# A nanobody against a loop and strand of a DUF3168 protein

The surface covered by this nanobody lies on a DUF3168 domain-containing protein from *Natrarchaeobius halalkaliphilus*. It combines a largely hydrophobic loop, the β-strand that follows it, and a glutamate from a nearby helix.

Target sequence, possibly one domain of the protein: MDVDTLYTEGNVFGLPVLGYREQSYTIIADGETADTEFRDDHPDGSDFAEETNFEESYILVAQYGTRSEEDLVLDSIERIESGLRVAISVDKPFLIDHDDLKTHSYLIRITDKEGVPDSVDLTIAE

Starting nanobody: DVQLQESGGGLVQAGGSLRLSCAASGSDVDFNFMGWWRQAPGKEREFVARIMKGKSILLADSVKGRFTISIDSAENTLALQMNRLKPEDTAVYYCFAQSGRFYWGQGTQVTVSS

This is the structural model for those sequences.
């Protein structure tokens, strides 16, 4: 399994907006879906998709609602019988003085021989 | 196969109300969230409202105080109550749901005349 990653504090989709500590994941498995779902005005997602060969790869987007300056860290990703298991932790600076809410996005391009998974077991822990 | 079907669109005068419904069929999928977005001709799609499992609700600023989103647990259907409609609310309204991927309805036209 080969992976390439992009992390952003921004929401790469126009929908949905996540509340505090809400999580979601989305699999983007073809270019038409990528063109439909990624925002034009936050091009990290669309640029990441443009670099992707969807004949051999897919994109997993893990999202989490949290404050600015709190970063997502990919701890592990592995193929399991039912799909993928993904562990992400939240890295919190010692001093935070922001009372904002953002939907952070962790984009993972995955190339594996087993193809698009049926499910993802996503854990995001603080 | 998951299919989402909208109903309740139509023509209404400014200041009027409409109630949109969205039914999910053909699936045992447990959605993480459901919601509504809209697209007027020649414009980009615009988020309207969504409800997450556990009843967390988010509304776009442009519809706060006018629109209400809910799930009818008896019918397992998503609803959007639209009050005090304005001509700028004219659009095709799409139901969406998400569980690992996005699911979209076919859309229902809402037209608000002055």
């Amino acid at each position: 399994m080969d992976v390439d990653t992009l992390y952003t504090e921004g929401n790469v989709f126009g929908l949905p907006v996540l509340g505090y500590r809400e999580q979601s994941y989305t699999i983007i498995a073809d270019g038409e879906t990528a063109d439909t779902e990624f925002r034009d005005d936050h091009p990290d997602g669309s640029d990441f998709a443009e670099e992707t060969n969807f004949e051999e790869s897919y994109i997993l987007v893990a999202q989490y609602g949290t404050r600015s300056e709190e970063d997502l860290v990919l701890d592990s990703i592995e193929r399991i019988e039912s799909g993928l298991r993904v562990a992400i932790s939240v890295d919190k600076p010692f001093l935070i003085d922001h009372d904002d809410l953002k939907t952070h996005s962790y984009l993972i391009r995955i190339t594996d021989k087993e193809g698009v998974p049926d499910s993802v077991d996503l854990t995001i822990a603080e | 196969d998951v299919q989402l079907q909208e109903s309740g669109g139509g023509l209404v005068q400014a200041g009027g109300s409409l109630r949109l419904s969205c039914a999910a069929s053909g699936s045992d999928v447990d959605f993480n969230f459901m919601g509504w977005w809209r697209q007027a001709p020649g414009k980009e799609r615009e988020f309207v409202a969504r409800i997450m499992k556990g009843k967390s609700i988010l509304l776009a600023d442009s519809v706060k105080g006018r629109f209400t989103i809910s799930i009818d647990s008896a019918e397992n259907t998503l609803a959007l109550q639209m009050n005090r409609l304005k001509p700028e609310d004219t659009a095709v309204y799409y139901c969406f749901a998400q569980s690992g991927r996005f699911y979209w309805g076919q859309g229902t036209q809402v037209t608000v005349s002055s």

Residues are numbered sequentially along each chain, without an antibody numbering scheme. In the target's loop, Leu15 touches the binder's Trp37, Phe96, Phe102 and Trp104. The target's strand, Glu22 to Ile28, offers polar partners to Asn32 in the binder's CDR1, Arg50 and Ser56 in CDR2, and Gln98 and Gly100 in CDR3.

All structures and changes in binding described here come from computation, not measurement. Each variant is made from, and compared with, the best design so far, called the template.

## 1. Positions 101 and 102

Phenylalanine in place of Arg101, with tyrosine in place of Phe102, is computed to be highly unfavorable. In the template's CDR3, Arg101 only grazes the target's Thr26, whereas Phe102 rests against Phe13, Leu15, Pro16, Thr26 and Glu37. A hydroxyl may be hard to accommodate in that mostly nonpolar site, but the variant yields no reliable complex, and the two replacements cannot be separated.

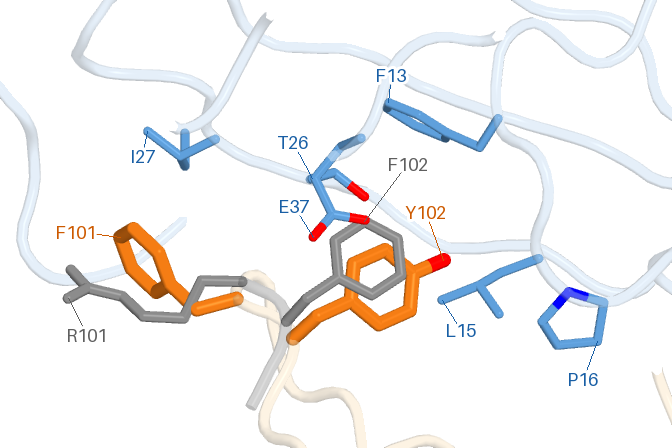
Phenylalanine at binder position 101 and tyrosine at 102 near the target's Phe13, Leu15, Thr26 and Ile27, with old side chains gray, new ones orange and target residues blue. In every panel, a dashed line is a polar contact in that particular model; the text counts only contacts that most of the models share.

## 2. Positions 56 and 96

With lysine in place of Ser56 and methionine in place of Phe96, the variant underperforms in silico. Serine's hydrogen bond to the target's Glu22 gives way to a glancing contact, while methionine meets the target's Leu15 as phenylalanine does. The binder's Gln98 also loses its hydrogen bond to Ser24. Either replacement could be responsible.

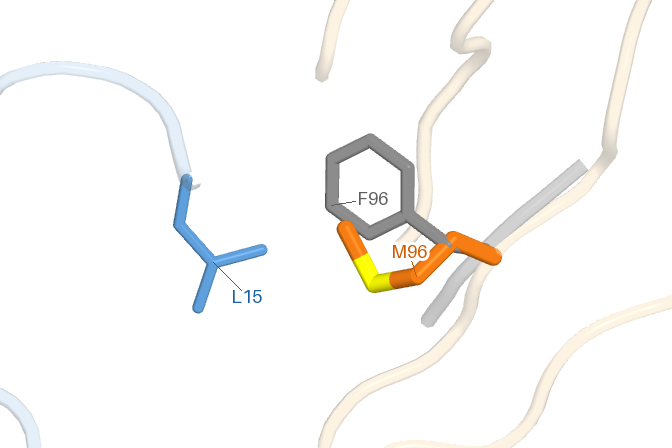
Methionine in place of Phe96, beside the target's Leu15.

## 3. Positions 33 and 50

Histidine in place of Phe33, together with leucine in place of Arg50, is predicted to be severely damaging. Phe33 lies against the target's Pro16, and Arg50 makes a salt bridge with Glu22 and a hydrogen bond to the Val17 backbone. A leucine side chain can supply neither polar interaction, although no dependable binding geometry emerges to show what each replacement does.

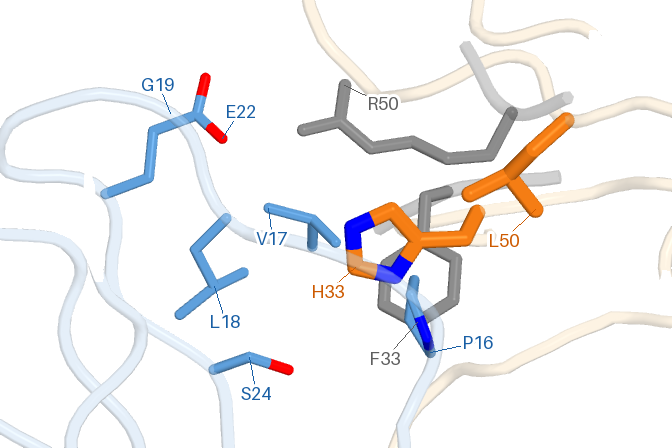
Histidine at binder position 33 and leucine at 50, with the target's Pro16, Val17 and Glu22.

## 4. Position 33

For arginine in place of Phe33, the predicted effect is strongly negative. The aromatic contact with the target's Pro16 is removed, and the binder can no longer be placed with confidence. A long, charged side chain probably fits poorly beside the hydrophobic loop.

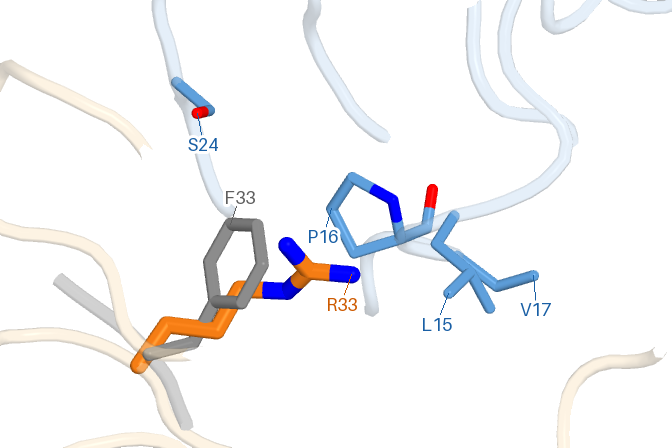
Arginine in place of Phe33, laid onto the template's pose near the target's Leu15, Pro16, Val17 and Ser24.

## 5. Position 50

Methionine in place of Arg50 comes out far behind in the prediction. It keeps much of arginine's length but lacks the charged group that engages the target's Glu22 and Val17 backbone, and the modelled complex becomes uncertain. Those polar interactions appear to matter more than filling the space.

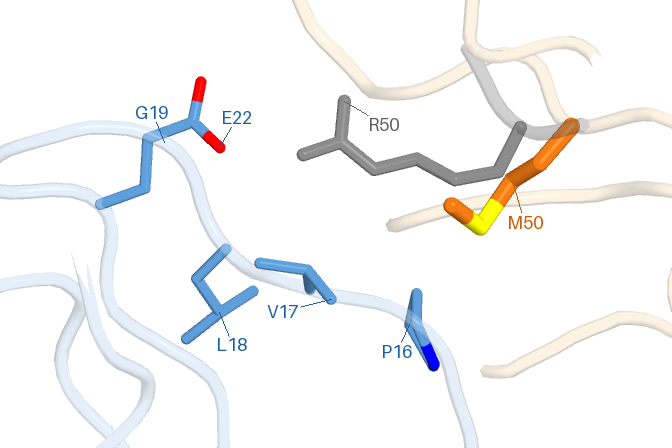
Methionine in place of Arg50, with the target's Val17, Leu18 and Glu22.

## 6. Positions 33 and 101

Glutamine in place of Phe33, combined with phenylalanine in place of Arg101, is computed to be favorable. Phe101 packs against the target's Ile27, where arginine offers only a faint contact with Thr26. Gln33 gives up Pro16 and merely brushes Leu15 and Ser24, and the binder's Leu58 and Trp104 lose contact with Val17 and Leu15, respectively.

The new hydrophobic contact is a plausible source of the gain, but neither replacement is tested alone. Both enter the template. Since Phe101 is acceptable here, suspicion in the first variant shifts toward Tyr102.

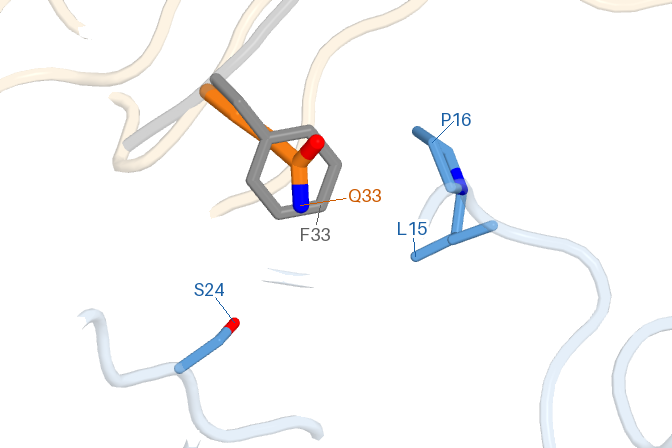
Glutamine in place of Phe33, near the target's Leu15, Pro16 and Ser24.

## 7. Position 56

Lysine in place of Ser56, now alone, underperforms the new template by a wide margin in silico. The hydroxyl that bonds to the target's Glu22 is gone, and no trustworthy arrangement of the two proteins is found. A neighboring glutamate is evidently no guarantee that a positive charge will help.

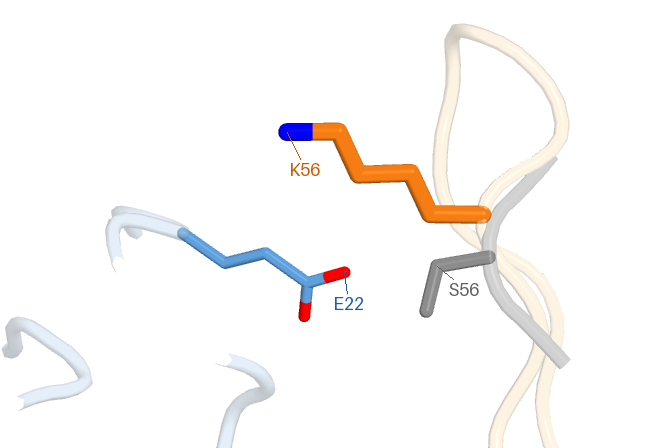
Lysine in place of Ser56, beside the target's Glu22.

## 8. Position 102

Asparagine in place of Phe102 is predicted to be very damaging. It retains contact with the target's Glu37 and adds a hydrogen bond there, but abandons Phe13, Leu15 and Thr26. Two other template contacts disappear, from the binder's Asn32 to Ser24 and from its Phe47 to Pro16, although its Leu58 regains Val17. A polar bond seems a poor exchange for covering the hydrophobic patch.

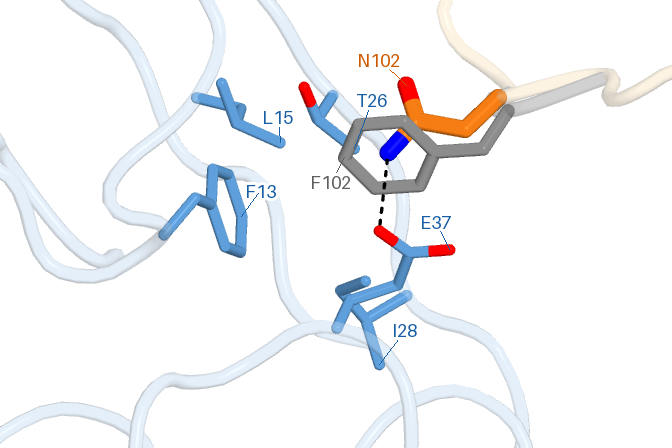
Asparagine in place of Phe102, among the target's Phe13, Leu15, Thr26 and Glu37.

## 9. Position 102

Leucine in place of Phe102 comes out behind in the prediction. It reaches the target's Thr26 and Glu37 but not Phe13 or Leu15. The binder's Trp104 recovers Leu15, while its Asn32 loses hydrogen bonds to the strand and its Met52 leaves Leu18. Hydrophobicity alone appears insufficient without the reach of the ring.

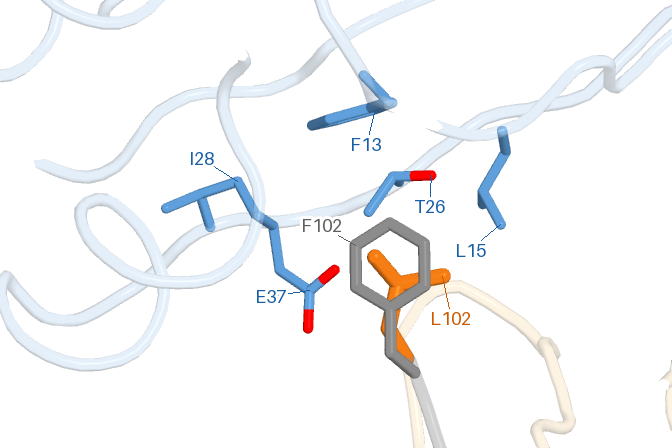
Leucine in place of Phe102, among the target's Phe13, Leu15, Thr26 and Glu37.

## 10. Position 33

The predicted effect of isoleucine in place of Gln33 is negative. Glutamine skims the target's Leu15 and Ser24, and isoleucine only Ser24, so direct contacts explain little. The binder's adjacent Asn32 loses its hydrogen bond to Ser24, suggesting that the branched side chain may disturb CDR1.

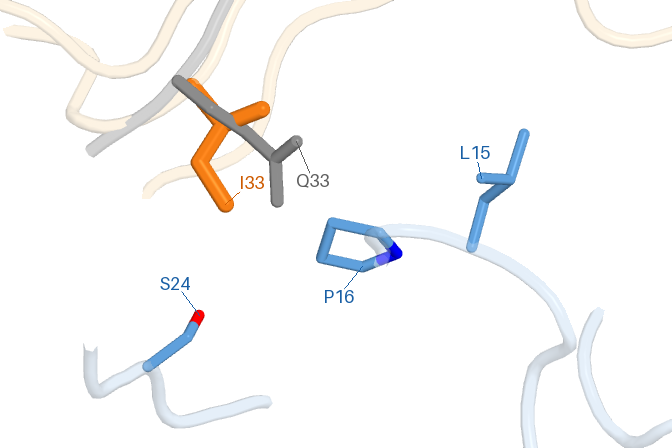
Isoleucine in place of Gln33, near the target's Leu15, Pro16 and Ser24.

## 11. Position 50

Lysine in place of Arg50 is computed to be strongly unfavorable. Lysine could in principle preserve the salt bridge to the target's Glu22, yet no convincing complex results. Taken with the methionine variant, this suggests that the site needs arginine's reach and its flat, hydrogen-bonding guanidinium group as well as its charge.

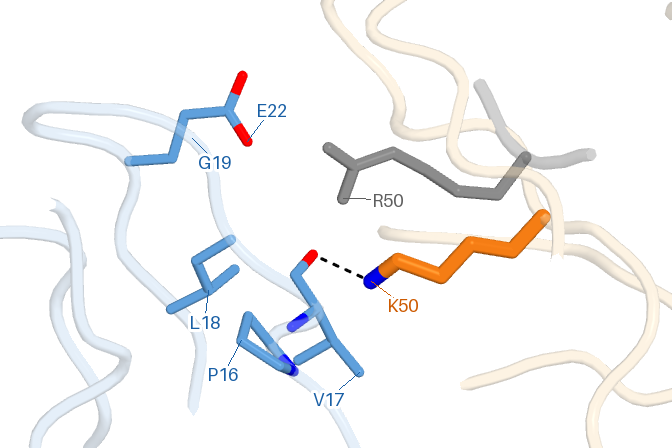
Lysine in place of Arg50, with the target's Val17, Leu18 and Glu22.

## 12. Positions 32 and 56

A variant with glutamine in place of Asn32 and histidine in place of Ser56 underperforms in silico. Gln32 keeps a hydrogen bond to the target's Ser24, moves its backbone partner from Gln23 to Tyr25, and leans on that tyrosine. His56 bonds to Glu22, as serine does, and also presses against it. These contacts do not account for the decline.

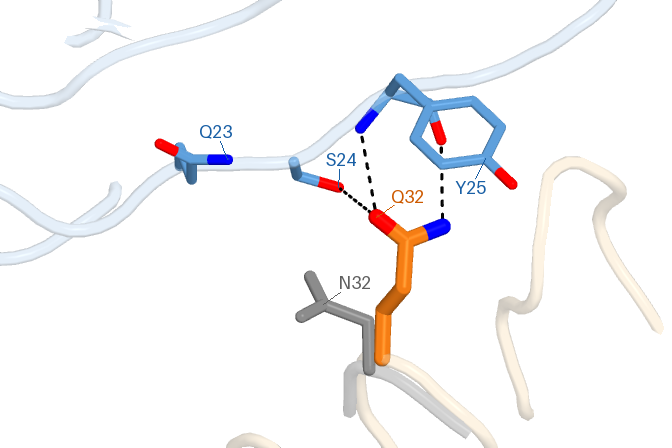
Glutamine in place of Asn32, with the target's Gln23, Ser24 and Tyr25.

## 13. Position 32

On its own, glutamine in place of Asn32 comes out ahead in the prediction. The longer side chain trades hydrogen bonds with the target's Gln23 backbone and Ser24 for one to the Tyr25 backbone, and lies along Ser24 and Tyr25. This closer fit apparently outweighs the loss of a bond from the binder's Gln98 to Ser24. Gln32 joins the template, and the comparison implicates His56 in the preceding result.

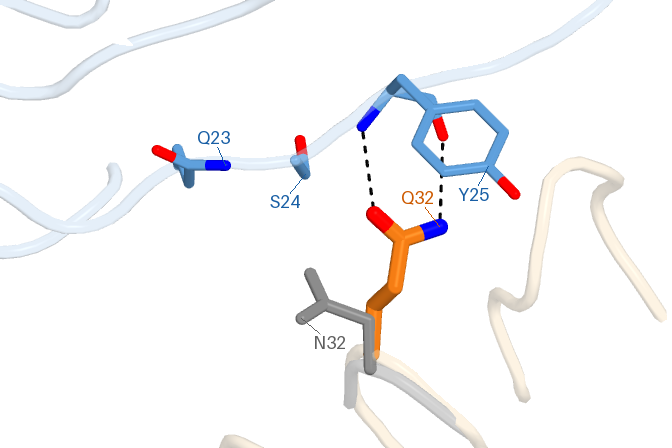
Glutamine at binder position 32, alongside the target's Gln23, Ser24 and Tyr25.

## 14. Position 56

Arginine in place of Ser56 is predicted to be damaging. Serine's hydrogen bond to the target's Glu22 becomes a salt bridge with added packing, and arginine also bonds to the Tyr20 backbone. The binder's Trp104 gains Leu15 while its Leu58 loses Pro16. The richer contacts leave the outcome unexplained, though confining a flexible cation at a glutamate already paired with Arg50 may be costly.

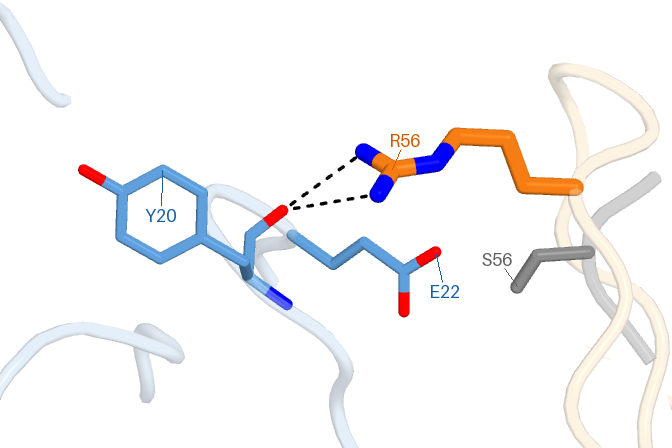
Arginine in place of Ser56, with the target's Tyr20 and Glu22.

## 15. Position 100

Leucine in place of Gly100 is predicted to be tolerated, with essentially no change. The main-chain hydrogen bond to the target's Ile27 persists, and leucine adds a backbone bond to Thr26 and packing against Tyr25, Ile27 and Asp118. The binder's Phe101 reaches Val116, but its Gln98 loses the bond to Thr26. Gains and losses may cancel, and the template keeps glycine.

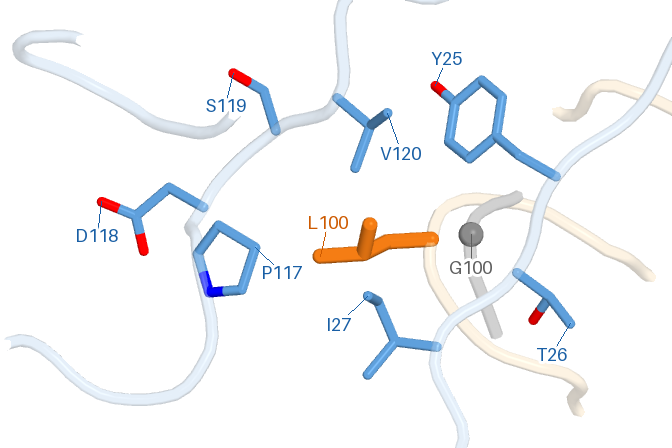
Leucine in place of Gly100, near the target's Tyr25, Thr26, Ile27 and Asp118.

## 16. Positions 56 and 102

Glycine in place of Ser56, with tyrosine in place of Phe102, has a large negative predicted effect. Glycine lacks the hydroxyl that bonds to the target's Glu22. Tyrosine retains Leu15, Thr26 and Glu37 but loses Phe13, and the binder's Gln32 slips off Ser24. Both variants containing Tyr102 fare very poorly, although neither isolates it.

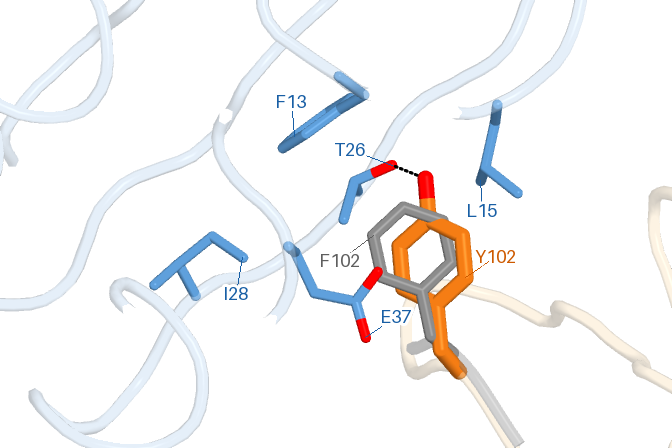
Tyrosine in place of Phe102, among the target's Phe13, Leu15, Thr26 and Glu37.

## 17. Positions 100 and 101

Threonine in place of Gly100 and isoleucine in place of Phe101 are together computed to be unfavorable. Thr100 preserves the main-chain bond to the target's Ile27 and adds contact with Tyr25, but Ile101 scarcely reaches Thr26 or Ile27. The binder's Met52 and Leu58 also part from Leu18 and Pro16. Losing the ring against Ile27 is a likely cost, though threonine may contribute.

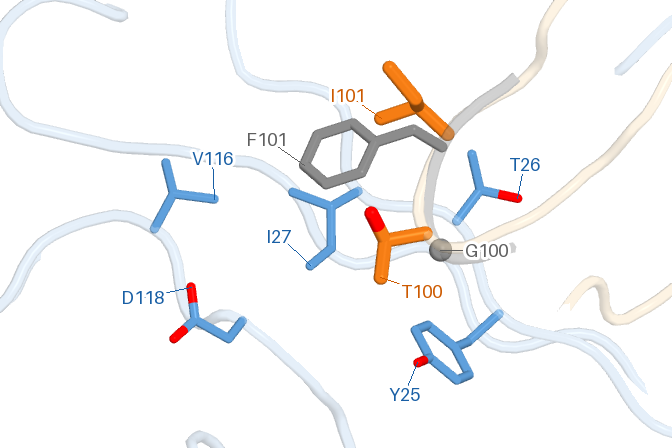
Threonine at binder position 100 and isoleucine at 101, with the target's Tyr25, Thr26 and Ile27.

## 18. Position 98

Asparagine in place of Gln98 outperforms the template in silico. Glutamine at this stage bonds only to the target's Thr26, whereas asparagine bonds to both Ser24 and Thr26. The binder's Phe101 also gains contact with Val116. The shorter amide seems better matched to these neighboring hydroxyls, and it is retained.

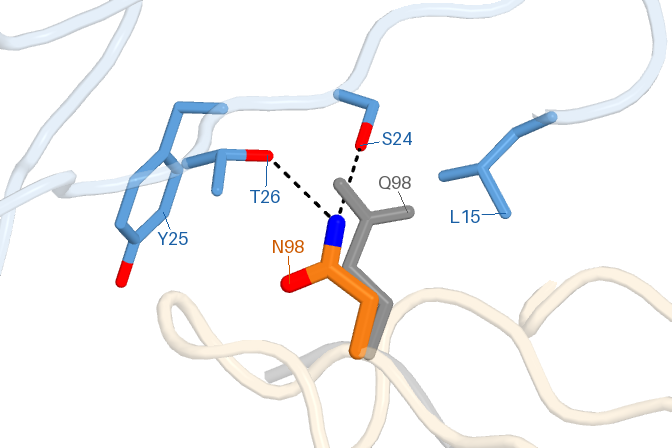
Asparagine in place of Gln98, with the target's Leu15, Ser24, Tyr25 and Thr26.

## What this surface asks of a binder

The best design is variant 18, which carries Gln32, Gln33, Asn98 and Phe101. It comes out far ahead of the starting nanobody in the prediction, with a confidently modelled interface.

Final nanobody: DVQLQESGGGLVQAGGSLRLSCAASGSDVDFQQMGWWRQAPGKEREFVARIMKGKSILLADSVKGRFTISIDSAENTLALQMNRLKPEDTAVYYCFANSGFFYWGQGTQVTVSS

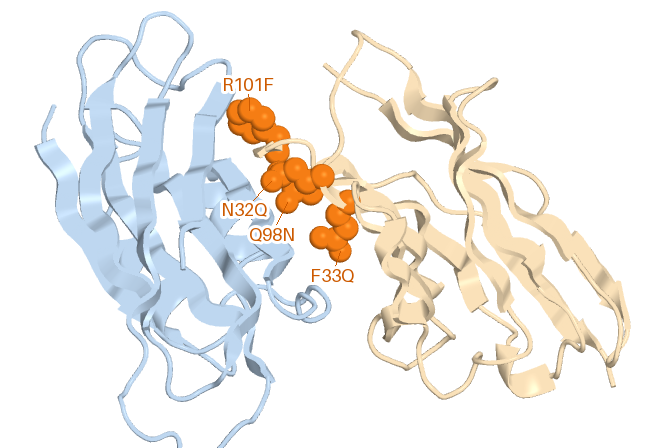
The final complex, with the target pale blue, the binder pale orange and side chains that differ from the start as orange spheres.

Over the target's hydrophobic loop, the predictions favor aromatic cover. The binder's Phe102 spans Phe13, Leu15, Thr26, Ile28 and Glu37, while its Trp37, Phe47 and Phe96 cover Leu15 and Pro16 between them. Smaller side chains at 102 are disfavored, and tyrosine is suspect. At the target's Glu22, the preferred partners are arginine at 50 and a small hydrogen-bonding serine at 56. Even lysine is a poor substitute at 50, and larger or positively charged residues at 56 are best avoided.

Along the target's strand, the predictions favor amides of suitable length: glutamine at binder position 32 for the Tyr25 backbone, and asparagine at 98 for Ser24 and Thr26. Position 100 bonds to Ile27 through its main chain and accepts glycine or leucine. Phenylalanine at 101, lying against Ile27 and Val116, is favored in combination with glutamine at 33, where arginine and isoleucine should be avoided. Throughout, added contacts alone are an unreliable guide, and predicted binding is best when the aromatic cover and the Glu22 partners stay intact while the fit along the strand is refined.